The target was a ferroxidase from Metschnikowiaceae, possibly a single domain of it, with the sequence: MSSLFRLVPRRLISGRTLVLSRRSLLLPLNSGRRLPRPTAIFVRSAVSTSGEHVEQLIDPLSDNEYSRAANTYLESLSDELEELAETFPQLDVELSSGVMTLSVGDLTYVINKQPPNKQIWLSSPISGPKRFDMIGGRWVTLRDGSALTDLLREELSAQLGDDVELPLEA

The starting design was a 70-residue minibinder with the sequence: QSSLEKMIEDLKEFMLFHPEEFKEMEEEIEEEKKENPENAEAVKKEKKMMIKFFYLVKKILMKRIIKKMQ

The site lay on the target's strands and adjoining loops. Binder helix 2 rested on the strands, with Met49, Met50 and Phe53 around target Trp121, while glutamates from both helices paired with target Arg131. All structures and binding effects described here were predicted by computation, not measured in a laboratory. Each candidate was made from the working design, the best obtained up to that point.

The first candidate carried phenylalanine in place of Glu46 and glutamate in place of Arg64, both in helix 2; the predicted effect was strongly unfavorable for binding. Glu46 had touched target Trp121, hydrogen-bonded to Asn117 and paired with Arg131, while Arg64 had hydrogen-bonded to target Ser103. The variant could not be placed reliably, so the loss of these polar interactions was only a possible cause. The starting design was kept.

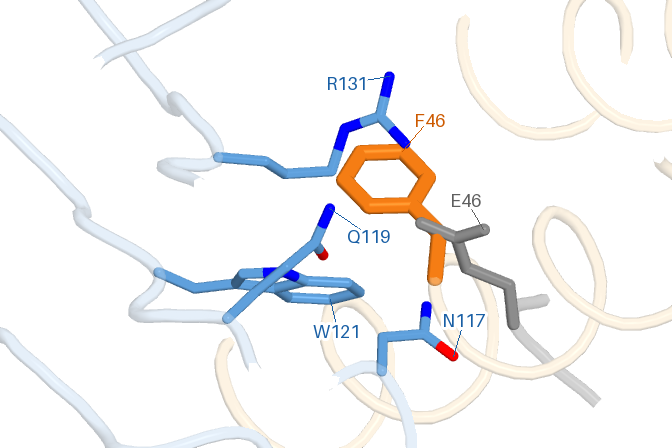
Phenylalanine (orange) in place of Glu46 (gray), laid onto the earlier pose, with target Asn117, Gln119, Trp121 and Arg131 (blue). Dashes in these pictures mark polar contacts in a single prediction; the discussion ignores those that don't recur across predictions.

With lysine in place of Glu28, leucine in place of Ile29 and tyrosine in place of Lys45, predicted binding deteriorated sharply. In helix 1, Glu28 had formed salt bridges with target Arg131 and Arg143, whereas the lysine found no lasting partner. The binder shifted, and its Glu32 also parted from Arg131. A positive charge probably suited this basic patch poorly, although the mutation was not tested alone.

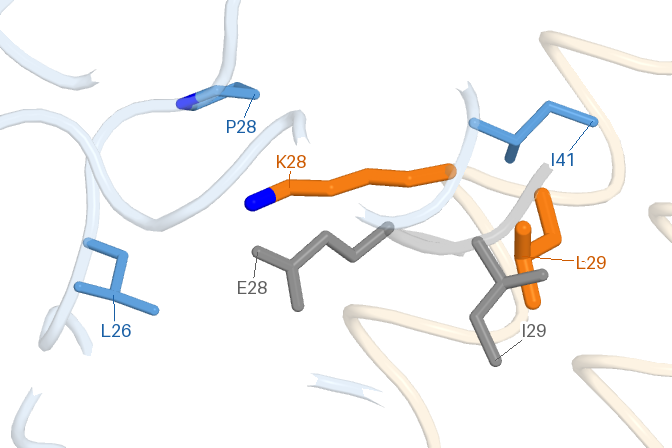
Lysine and leucine in place of Glu28 and Ile29, in the new pose, with target Leu26, Pro28 and Ile41.

Lysine in place of Glu13, phenylalanine in place of His18 and aspartate in place of Asn36 were evaluated next, and the result was a much tighter predicted binder than the working design. None of the old residues had engaged the target steadily. In helix 1, Phe18 now lay against target Ser123 and Pro129 and Lys13 grazed Pro125; Asp36, in the binder's loop, remained free. The binder's Met25 lost its contacts, but its Lys6 and Asp10 reached the target stretch from Asp106 to Thr108. An aromatic ring against proline plausibly helped, though the credit could not be divided. All three mutations were carried forward.

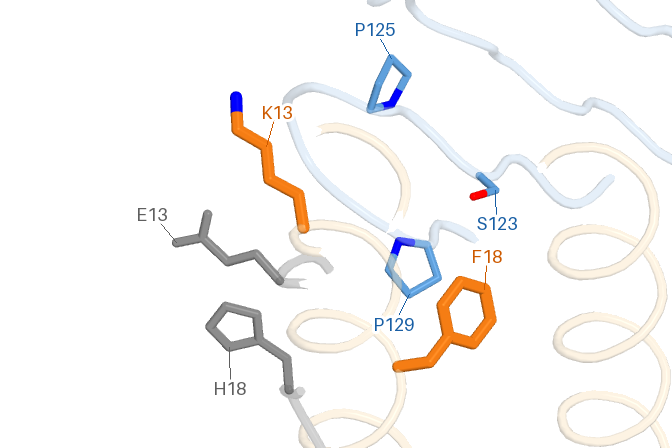
Phenylalanine and lysine in place of His18 and Glu13, in the new pose, with target Ser123, Pro125 and Pro129.

Arginine in place of Lys6, with aspartate in place of Met49, had a favorable computed effect on binding. Arg6 added a salt bridge to the existing contact with target Asp106. In helix 2, Asp49 gave up methionine's packing against target Pro116 and Asn117, but stayed on Trp121 and hydrogen-bonded to Gln114. Either new polar interaction might have accounted for the gain, and this candidate became the working design.

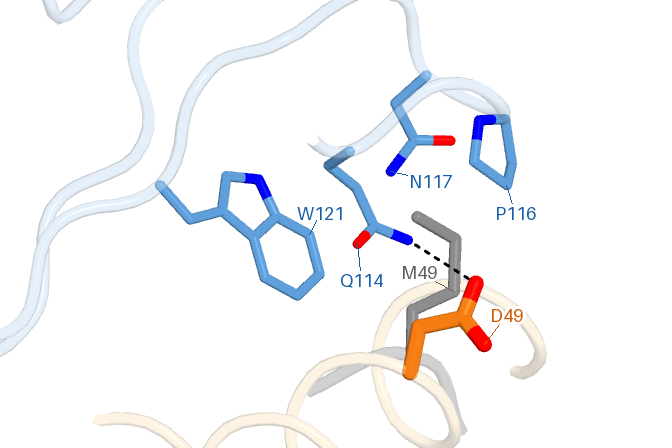
Aspartate in place of Met49, with target Gln114, Pro116, Asn117 and Trp121.

For leucine in place of Glu24 and valine in place of Ile29, both in helix 1, the finding was that predicted binding held steady. The salt bridge from Glu24 to target Arg143 gave way to a glancing contact, and position 29 remained disengaged. That bridge therefore seemed dispensable, but the working design was unchanged.

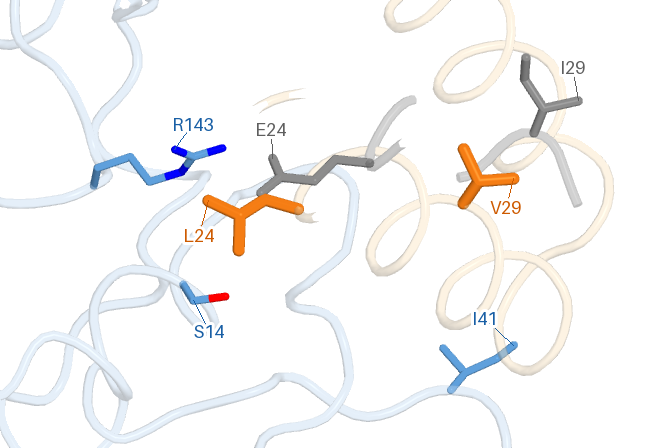
Leucine and valine in place of Glu24 and Ile29, with target Ser14, Ile41 and Arg143.

Alanine in place of Phe17, lysine in place of Ile51 and glutamate in place of Tyr55 gave a far looser predicted binder. From helix 1, Phe17 had covered the target loop from Ile126 to Gly128, together with Pro129, and alanine kept none of this. The binder's Asp10 and Arg64 also lost hydrogen bonds. Positions 51 and 55 had no stable target contact before or after, which pointed to the missing ring without excluding effects on the binder's fold.

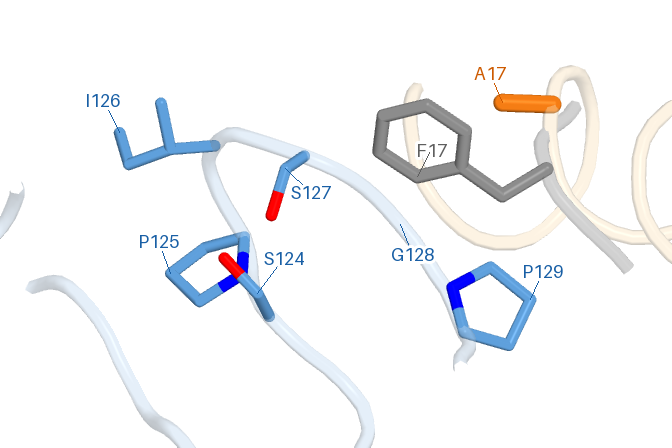
Alanine in place of Phe17, with target Ser124 through Pro129.

The candidate with arginine in place of Met7 and methionine in place of Phe53 was computed to be strongly unfavorable for binding. Met7 had rested on target Asp106, and Phe53 on target Asn112, Trp121, Leu122 and Ser123. A flexible methionine may have filled the ring's seat poorly, but no dependable complex emerged to show this.

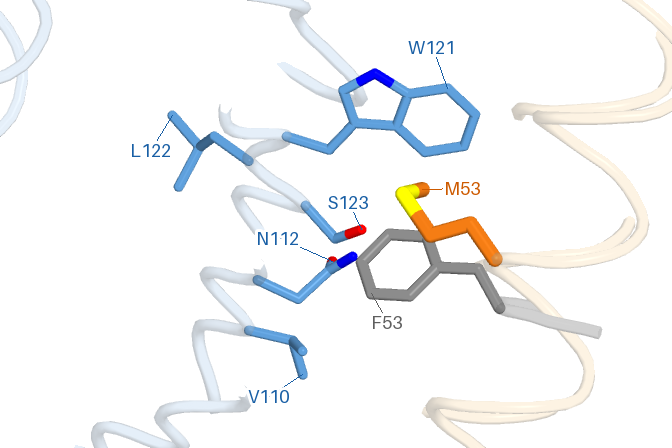
Methionine in place of Phe53, with target Val110, Asn112, Trp121, Leu122 and Ser123.

When alanine in place of Phe17 was paired with asparagine in place of Val43, predicted binding deteriorated. Position 43, in helix 2, had no regular target partner in either form. The loop packing again disappeared, and the binder's Asp10 left target Leu107 and Thr108 while its Phe18 left Ser123, suggesting that Phe17 helped to seat helix 1 as a whole.

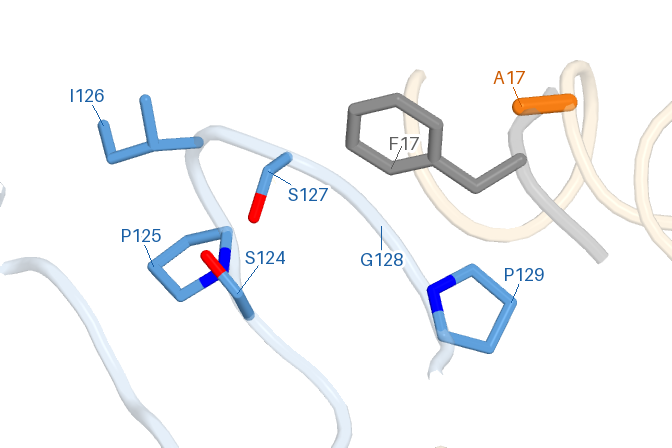
Alanine in place of Phe17, beside the target stretch from Ser124 to Pro129.

Evaluation of methionine in place of Phe14, leucine in place of Phe17 and asparagine in place of Asp49 yielded a binder expected to be much looser than the working design. Position 14 still only brushed target Ser123. Leu17, although hydrophobic, did not hold the target loop, and Asn49 stayed on target Trp121 without the hydrogen bond to Gln114. New contacts elsewhere apparently failed to offset these losses and that of the salt bridge from binder Arg6.

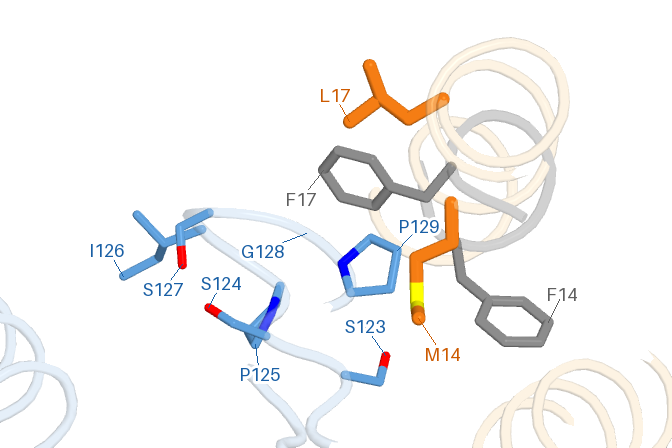
Leucine and methionine in place of Phe17 and Phe14, with target Ser123 through Pro129.

Asparagine in place of Val43 and tyrosine in place of Leu61, both in helix 2, had a highly unfavorable modelled effect on binding. Tyr61 preserved the contact with target Thr108 and added a hydrogen bond to its backbone. However, binder Asp10 lost its own bond to that backbone, and Phe17 slipped off target Ile126. The larger tyrosine may have displaced helix 1, though a contribution from Asn43 remained possible.

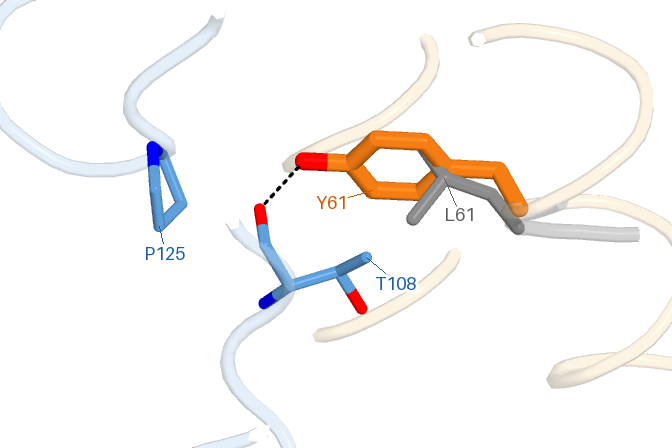
Tyrosine in place of Leu61, with target Thr108 and Pro125.

With methionine in place of Phe14, glycine in place of Phe17 and arginine in place of Asn39, predicted binding declined. Met14, Gly17 and Arg39 merely skimmed target Ser123, Pro129 and Glu55, respectively. Glycine offers no side chain for packing and tends to destabilize helices, which made position 17 the likeliest cause.

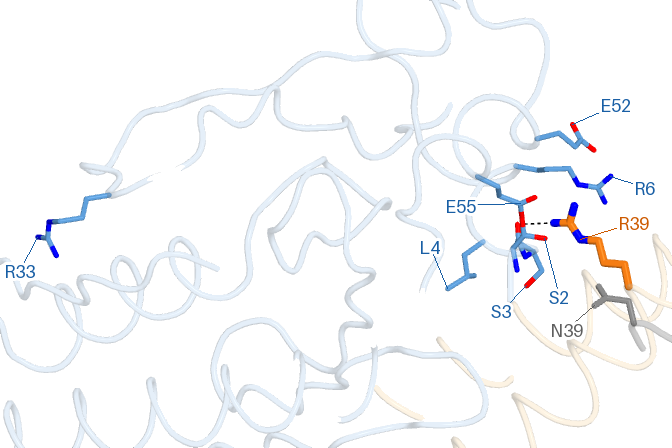
Arginine in place of Asn39, with target residues including Arg33, Glu52 and Glu55.

Methionine in place of Arg6 and leucine in place of Arg64 produced a binder predicted to be about as tight as the working design. Met6 lost the salt bridge to target Asp106, and Leu64 lost hydrogen bonds to target Ser103, Gly105 and Thr108. They still packed against Asp106 and Thr108, respectively, which may have sufficed at this end of the interface. Neither was adopted.

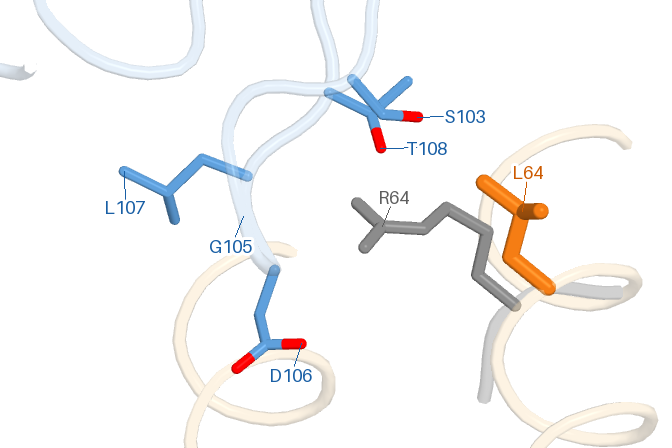
Leucine in place of Arg64, with target Ser103 and Gly105 through Thr108.

For serine in place of Phe17, isoleucine in place of Asp49 and valine in place of Ile60, the predicted effect on binding was strongly unfavorable. Ile49 traded the hydrogen bond to target Gln114 for packing on Gln114 and Pro116, and Val60 touched target Thr101 as well as Val110. Ser17, however, lost the target loop, and the binder's Asp10 and Phe18 shed contacts. Added packing along helix 2 seemingly could not compensate.

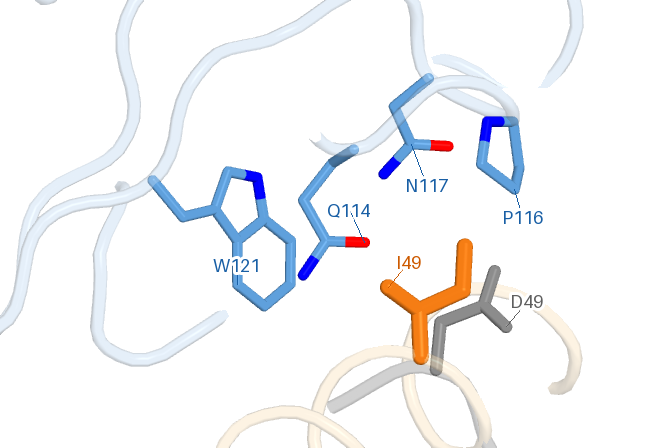
Isoleucine in place of Asp49, in the new pose, with target Gln114, Pro116, Asn117 and Trp121.

The finding for serine in place of Asp10, leucine in place of Phe17 and methionine in place of Glu32 was that computed binding weakened. Ser10 lacked aspartate's hydrogen bond to the backbone of target Thr108, Leu17 reached only target Gly128, and position 32 stayed free. Although binder Lys13 gained contact with target Ile126, the smaller side chains at 10 and 17 probably left helix 1 less well supported.

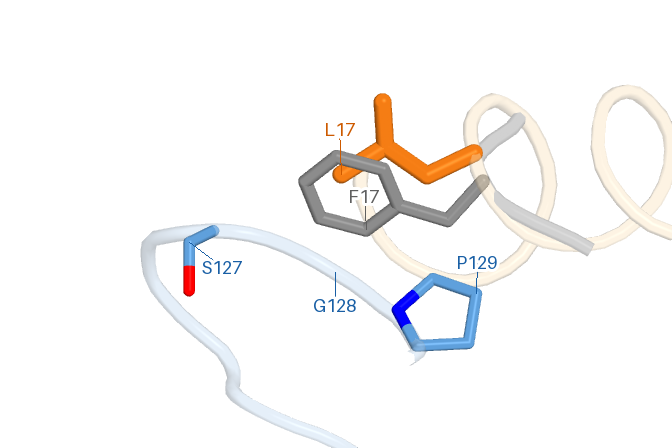
Leucine in place of Phe17, in the new pose, with target Ser127, Gly128 and Pro129.

Leucine in place of both Lys13 and Asp49 was evaluated with valine in place of Phe53, and the resulting binder was predicted to be far looser. The mutations removed the groups that had hydrogen-bonded to the backbone of target Pro125 and to Gln114, along with the ring beside target Trp121. Valine was perhaps too small for that space, but without a reliable pose the cause remained uncertain.

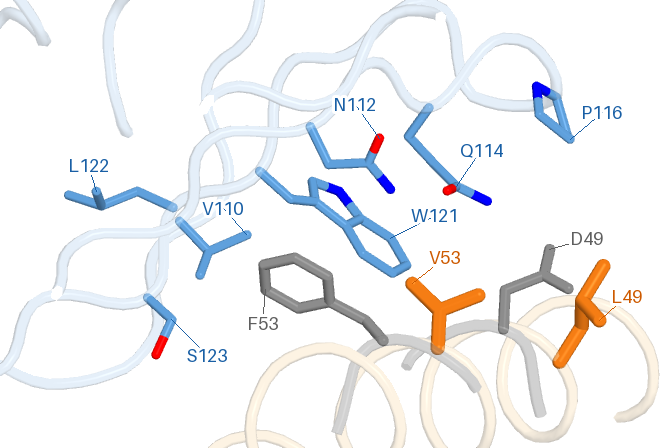
Valine and leucine in place of Phe53 and Asp49, laid onto the earlier pose, with target residues including Asn112, Gln114 and Trp121.

Alanine in place of Glu32 and lysine in place of Tyr55 were neutral for predicted binding and were not retained. Neither position engaged the target steadily before or after. Binder Glu28 gained a salt bridge to target Arg131 as Asp49 lost its bond to target Gln114, changes that either balanced or mattered little.

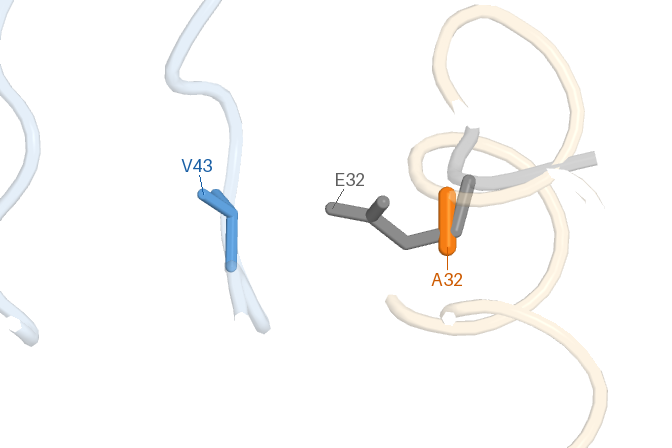
Alanine in place of Glu32, in the new pose, with target Val43.

The best design overall was thus the fourth candidate, which carried Arg6, Lys13, Phe18, Asp36 and Asp49. It had a confidently modelled interface and was predicted to bind far better than the starting design. Its sequence was: QSSLERMIEDLKKFMLFFPEEFKEMEEEIEEEKKEDPENAEAVKKEKKDMIKFFYLVKKILMKRIIKKMQ

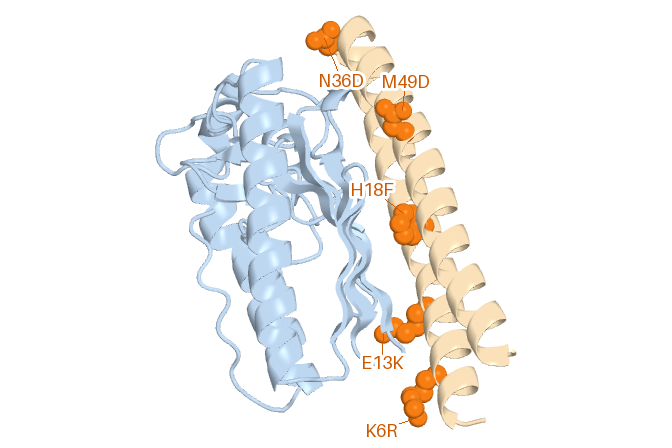
The final complex, with the target in pale blue, the binder in pale orange and the side chains that differ from the start as orange spheres.

Taken together, the predictions favored a binder that engaged this target with both helices. On helix 1, they favored phenylalanines at 17 and 18, against the target surface from Ser123 to Pro129, and aspartate at 10, bonded to the backbone of target Thr108. On helix 2, they favored an aromatic ring at 53 beside target Trp121, glutamate at 46 facing target Arg131, leucine at 61 and, less certainly, aspartate at 49. Binder positions 6, 24 and 64 tolerated the nonpolar replacements tried. Because mutations always came in groups, these assignments remained inferences. The changes to avoid appeared to be removing the ring at 17 or 53, directing positive charge toward target Arg131 and Arg143, and adding bulk at 61 where it could unseat helix 1.